# Substitutions in a minibinder against a LytTR family transcriptional regulator

Target, a LytTR family transcriptional regulator from Lacihabitans: MALKNLHIIRNIELDPEDILMFESDVNYSLIWLQNGRKLTVAKTLKQISEIVKDAPFVRVNRQVMLNAFHVKCLGDNTNKQTVELNNGVKITFSRRRAADAQNYIQKYLIN

Starting binder: SAEEQRKAAKAVLEAFKEKAGGDDDDVVVITDEKDSDKMEILYVDNNDNAYYHKIKDIDGAEEEAEEFVEKIKNQ

Here is the predicted structure of the unmutated complex.
């Protein structure tokens, strides 16, 4: 899918397809790339979300905003709402966000 | 370790913010989960010039970053 490149770092183009997720670390965020590299930037998830609002990223808890294109599966247990990314990482939805985030992600799982 | 990489990356970013004054400049610290000693810095100034530095020693990463910033600023 040809998504618009992202400029999270000035004058550096990132292909959204290369990004698995964003992870918050206080005043910094880590960008997890498919190749195992991580980019640490001095931007918050709130700031990043404005930059990537047209791409298929969804906030799933206080610390993580993930790429719906890279979800392998959702958990089936209703009292433990998890999502597994294609790299095997598992993330737990916050209780408040679970319903909306699952609905968002489900649109990308049926290919 | 991943905790040491994460801590060092934040220290490098903080050193850049203090020394570069960087409202329009941008910096990213690049690490690799497969190599805990690997750390790279990419700095982009407000004229879109990119500068690259490979950290030689994670324990001294902040000092290497400060030297790198000073070199760029004194050009």
């Amino acid at each position: 899918m040809a998504l618009k490149n992202l400029h999270i770092i000035r004058n550096i183009e990132l292909d959204p397809e290369d990004i698995l997720m964003f992870e918050s670390d206080v005043n910094y965020s880590l960008i997890w790339l498919q190749n195992g590299r991580k980019l640490t930037v001095a931007k918050t998830l709130k700031q990043i979300s404005e930059i990537v609002k047209d791409a298929p990223f969804v906030r799933v808890n206080r610390q993580v905003m993930l790429n719906a294109f890279h979800v392998k599966c959702l958990g089936d247990n209703t009292n433990k709402q998890t999502v597994e990314l294609n790299n095997g990482v598992k993330i737990t939805f916050s209780r408040r966000r679970a319903a909306d985030a699952q609905n968002y992600i489900q649109k990308y799982l049926i290919n | 370790s991943a905790e040491e990489q994460r801590k060092a990356a934040k220290a490098v970013l903080e050193a850049f913010k203090e020394k570069a004054g960087g409202d329009d400049d941008d910096v990213v610290v690049i690490t690799d989960e497969k190599d805990s000693d690997k750390m790279e810095i990419l700095y982009v100034d407000n004229n879109d010039n990119a500068y690259y530095h490979k950290i030689k020693d994670i324990d001294g990463a902040e000092e290497e970053a400060e030297e790198f910033v000073e070199k760029i600023k004194n050009q």

Nothing here has been tested in an assay; all structures and effects on binding are computed predictions.

(1) The first variant makes the binder substitutions L13I, D32L and K38Y. L13 rests against target Y28, T40 and V41, while binder D32 and K38 lie near target R37. Predicted affinity is essentially unchanged, so the starting binder remains the baseline. I13 keeps the same partners and L32 leans on target R37, suggesting that a similarly sized hydrophobic residue can serve at 13.

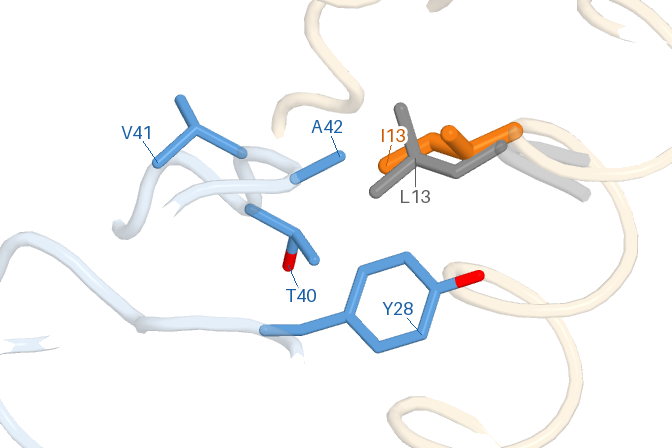
L13I beside target Y28, T40, V41 and A42, with the old side chain gray, the new one orange and target residues blue. Each close-up shows one of several predicted models, with close polar atoms joined by dashes; the text follows the consensus of the predictions, so the two can differ.

(2) A9E, T31I and D48E alter a helix alanine touching target T40, a strand residue backbone-paired with target K38, and a salt bridge to target R10. The variant scores far below the baseline. E9 hydrogen-bonds to target T40 and I31 keeps the pairing, but that bridge disappears, as does binder R6's bridge to target E23. Larger residues at 9 and 31 may disturb how the helix sits.

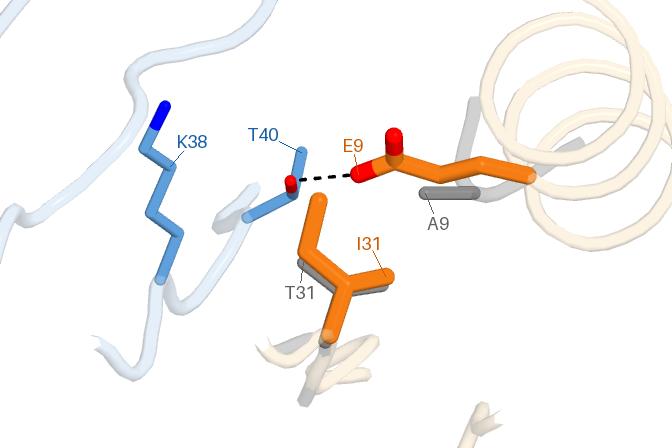
T31I and A9E with target K38 and T40.

(3) L13R, V27W and L42M replace the leucine on target Y28, T40 and V41, a valine grazing that patch, and a leucine on target I12. Predicted affinity decreases sharply. R13 forms a salt bridge with target D25 and W27 reaches target Y28 and A42, but other helix contacts vanish. Added charge and bulk may crowd this patch.

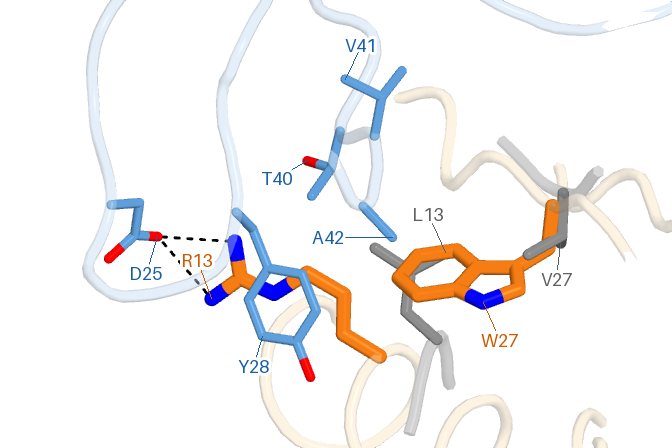
L13R and V27W with target D25, Y28, T40 and A42.

(4) D24P, N46D and D48G surround target R10, which binder D24 brushes, N46 hydrogen-bonds through its backbone, and D48 holds by a salt bridge. The variant scores level with the baseline and is not kept. Binder D46 and D23 now bridge to that arginine, plausibly compensating for D48.

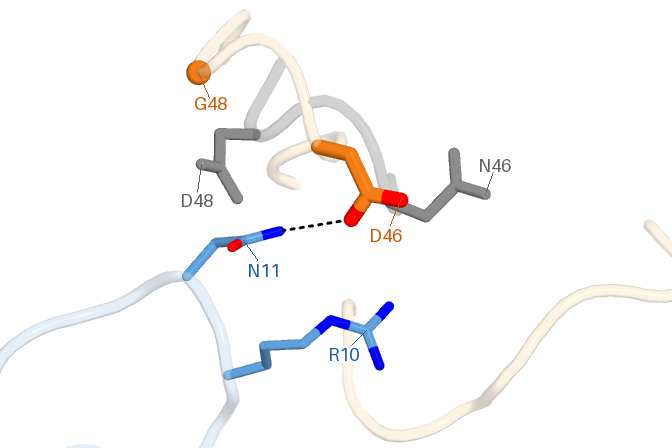
N46D and D48G with target R10 and N11.

(5) I30G, E40P and N46G change residues contacting target L39, R37 and R10, respectively. The combination is expected to reduce affinity. G46 retains its backbone bond, but G30 hardly reaches target L39, the salt bridge from 40 is gone, and binder E33 leaves target G36. Glycine and proline both tend to destabilize strands, which may contribute.

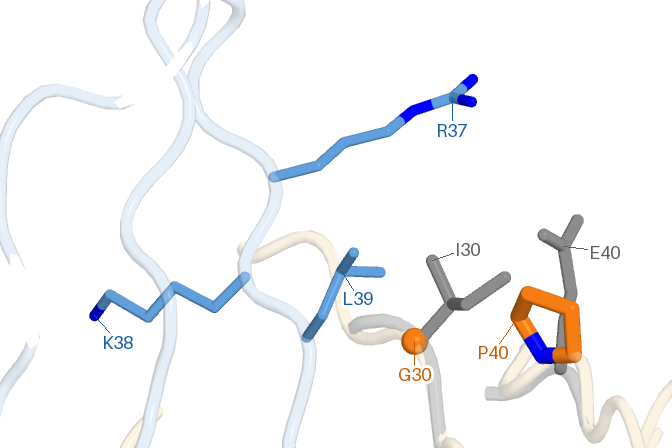
I30G and E40P with target R37, K38 and L39.

(6) I30W, E33R and D48H replace residues that lie against target L39, backbone-bond to target G36 and bridge to target R10. This variant is predicted to bind much more weakly. W30 spans target R37 and L39, but the bond at 33 and bridge at 48 are lost. Tryptophan may be too bulky for the paired strands.

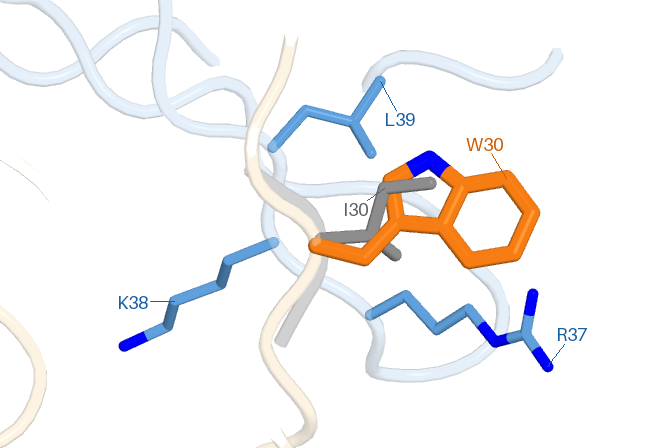
I30W with target R37, K38 and L39.

(7) L13H, E40L and D48N change the leucine on target Y28, T40 and V41 and the acids bridging to target R37 and R10. Predicted affinity holds steady, and the baseline stays. H13 preserves the packing and hydrogen-bonds to the target T40 backbone. Both bridges go, so they appear dispensable or compensated.

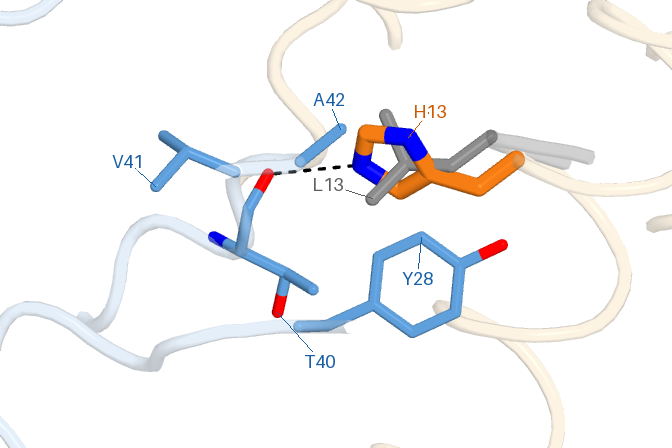
L13H with target Y28, T40, V41 and A42.

(8) R6K and K10R swap the basic helix residues facing target E23 and D25, while D26N neutralizes a loop residue contacting target I9, R10 and K43. Predicted affinity increases, and this variant becomes the baseline. K6 bridges to target E23, and binder R10 keeps the bridge to target D25 while also reaching target V26. N26 largely withdraws as binder D25 backbone-pairs with target R10. Either arginine's reach or the rearranged loop could explain the gain.

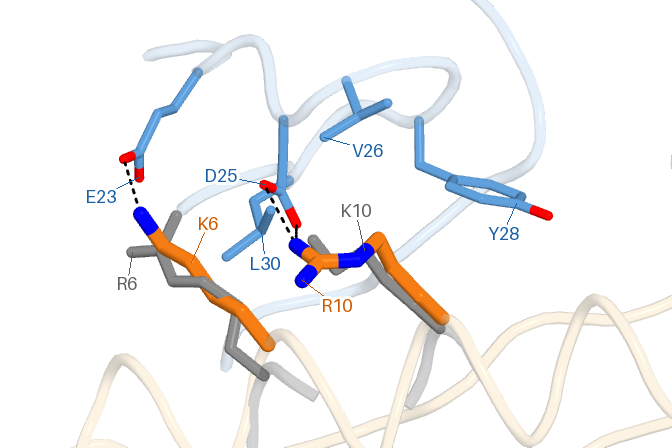
R6K and K10R with target E23, D25, V26, Y28 and L30.

(9) L13N, T31Y and N46L alter the leucine on target Y28 and T40 and residues backbone-bonded to target K38 and R10. They are expected to hurt substantially. Y31 keeps its pairing, but N13 loses target T40, L46 loses its bond, and binder E33 leaves target G36. Asparagine may be too small and polar at 13, or tyrosine may displace the nearby loop.

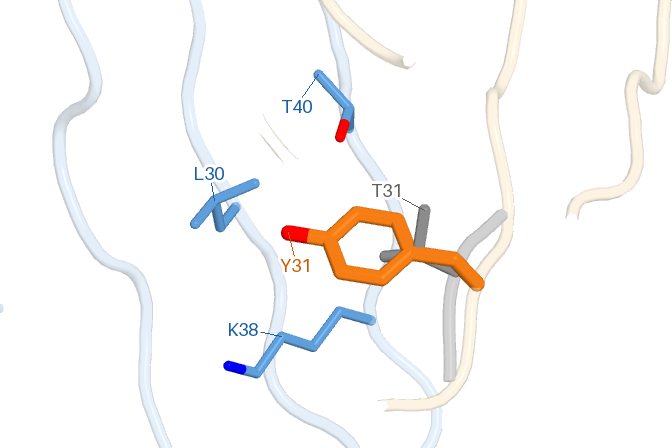
T31Y with target L30, K38 and T40.

(10) Of the residues replaced in A11L, E14D and E63K, only E14 steadily contacts the target, hydrogen-bonding to its Y28. The variant scores about the same and is set aside. D14 still bonds to that tyrosine, so either acid seems adequate, and the other two remain outside the interface.

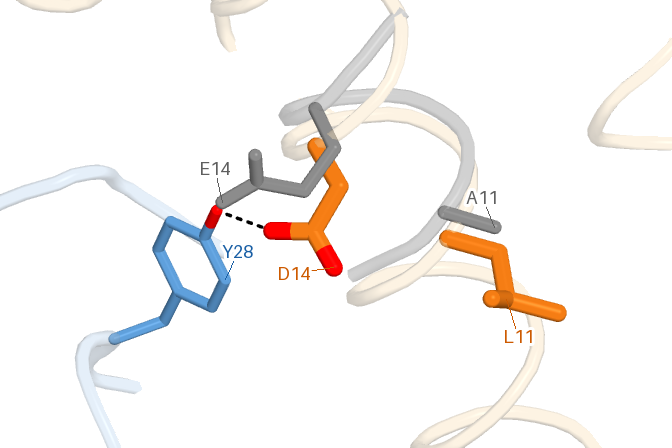
E14D and A11L with target Y28.

(11) K34S, D45E and N46Y change a lysine skimming target N35 and two residues whose backbones bond to target R10. No appreciable change in affinity is predicted, and the baseline stands. E45 loses its bond, while Y46 keeps its own and lies against the arginine, perhaps an even trade.

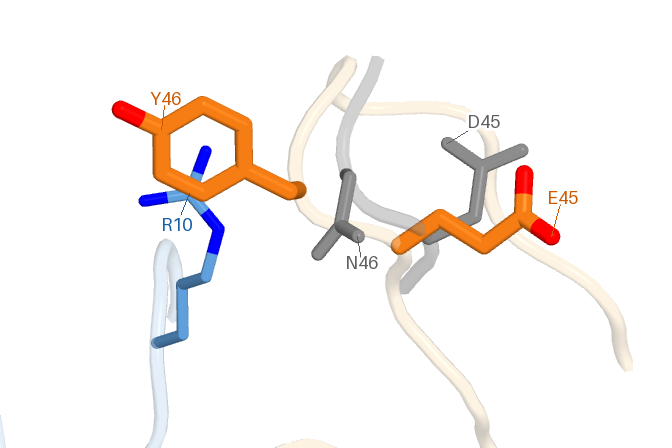
N46Y and D45E with target R10.

(12) L13T, I30L and E33I replace the leucine on target Y28 and T40, the isoleucine on target L39 and the glutamate on target G36. Predicted affinity decreases steeply. L30 and I33 gain contacts, while T13 exchanges target T40 for A42. Threonine may underfill the site, although its effect is not isolated.

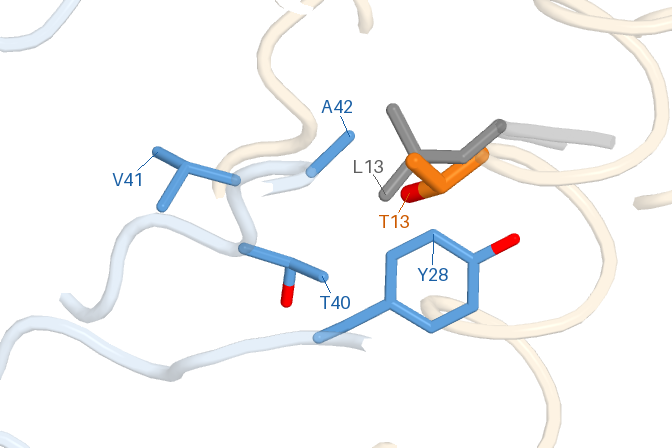
L13T with target Y28, T40, V41 and A42.

(13) D25Y, N26E and V29I involve two loop residues beside target R10 and a valine backbone-paired with target T40. The variant roughly matches the baseline and is not carried forward. Y25 loses its backbone bond, but E26 engages target I9, R10 and K43, possibly offsetting that loss. I29 preserves the pairing.

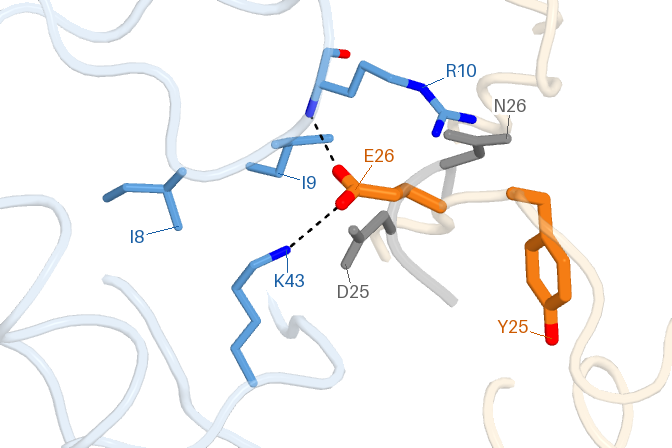
N26E and D25Y with target I9, R10 and K43.

(14) K38P, N46D and E62R change a lysine near the like-charged target R37, an asparagine bonded to target R10, and a residue outside the interface. The expected effect is neutral, leaving the baseline in place. P38 removes the like-charge pair and D46 gains a salt bridge to target R10. These contacts do not explain the lack of improvement.

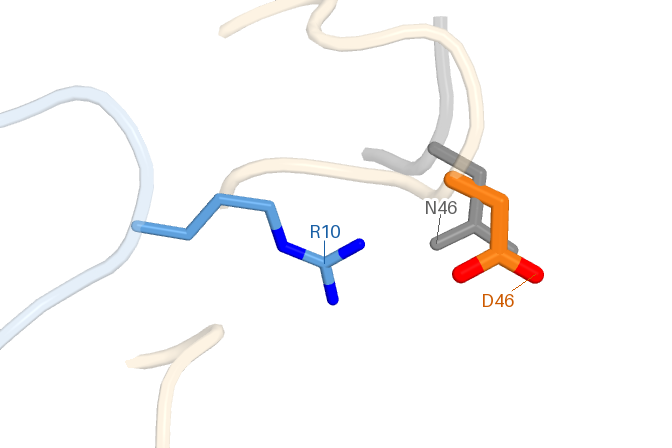
N46D with target R10.

(15) K6M, R10I and D48N neutralize the binder residues bridging to target E23, D25 and R10, respectively. The variant scores below the baseline. M6 still touches target L30, and I10 target D25 and Y28, but the bridges are gone. Packing alone apparently cannot replace the complementary charges.

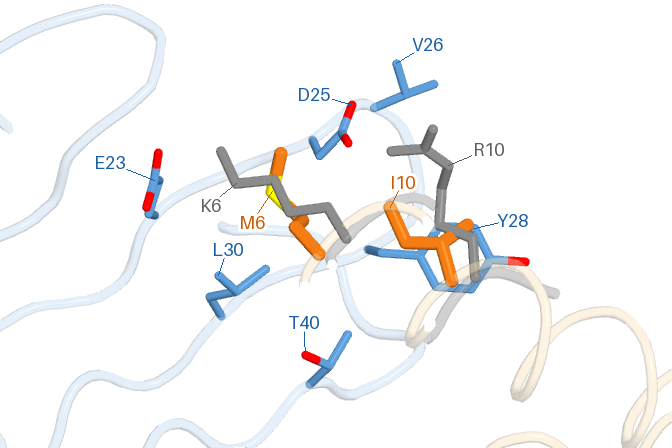
R10I and K6M with target E23, D25, Y28 and L30.

(16) V28A, D35N and D45N alter a strand valine on target L39 and V41, a loop residue without steady contacts, and an aspartate backbone-bonded to target R10. The variant is predicted to bind more tightly and becomes the baseline. A28 touches target I9, and neither asparagine makes lasting contact. Binder L13 and K17 reach target A42, and binder D24 meets target K43. Alanine may let the binder settle differently, though the reduced negative charge could also matter.

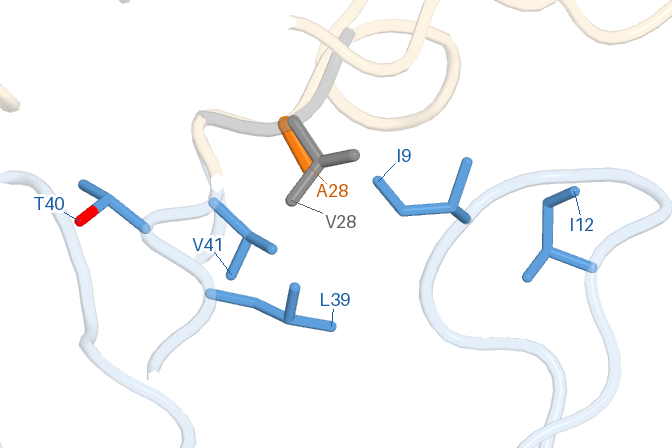
V28A with target I9, I12, L39 and V41.

(17) N26M, D32E and L42Y replace a residue grazing target I9 and R10 and those resting on target R37 and I12. Predicted affinity barely moves, so the baseline is retained. M26 lies against target R10, and Y42 bonds to that residue's backbone and adds target I9. Contacts lost elsewhere with target A42 and I12 may cancel these gains.

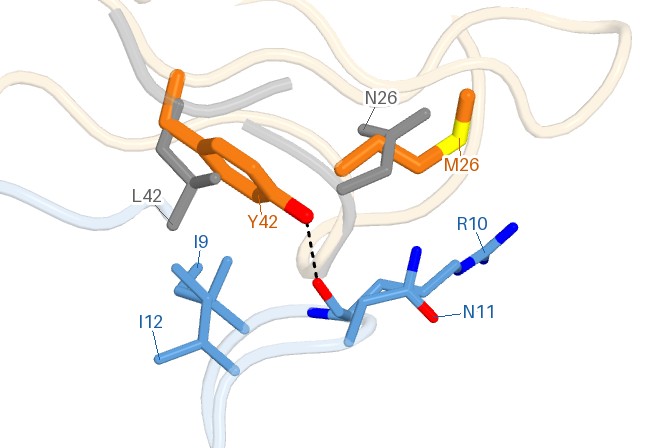
L42Y and N26M with target I9, R10, N11 and I12.

The best design overall is variant 16, carrying R6K, K10R, D26N, V28A, D35N and D45N: SAEEQKKAARAVLEAFKEKAGGDDDNVAVITDEKNSDKMEILYVNNNDNAYYHKIKDIDGAEEEAEEFVEKIKNQ

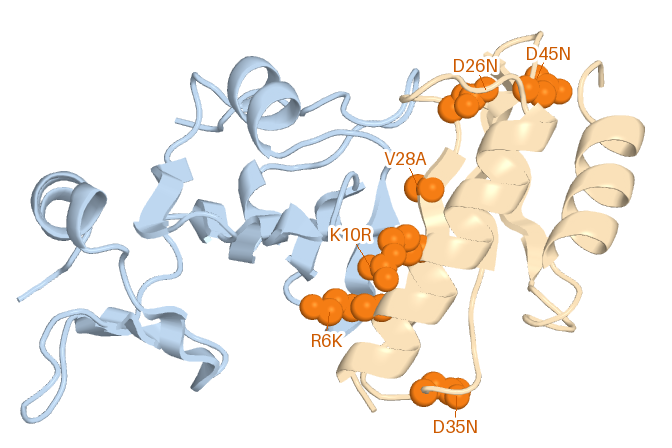
The final complex, with the target pale blue, the binder pale orange and side chains that differ from the start as orange spheres.

The predictions favor a binder whose backbone at 29, 31 and 33 pairs with target T40, K38 and G36. Alongside it, the helix appears to need basic residues at 6 and 10 for target E23 and D25, a leucine-sized residue at 13 for target Y28 and T40, and a hydrogen-bonding partner for that tyrosine at 14. The best design also places alanine at 28 against target I9, isoleucine at 30 against target L39, hydrophobic residues at 42 and 44 against target I12, and acids at 23 to 25 near target R10 and K43.

Because every variant combines substitutions, individual blame is uncertain. Still, the predictions discourage arginine or small polar residues at 13, larger residues at 31, replacing binder I30 or E33, and removing the charges at 6, 10 and 48 together.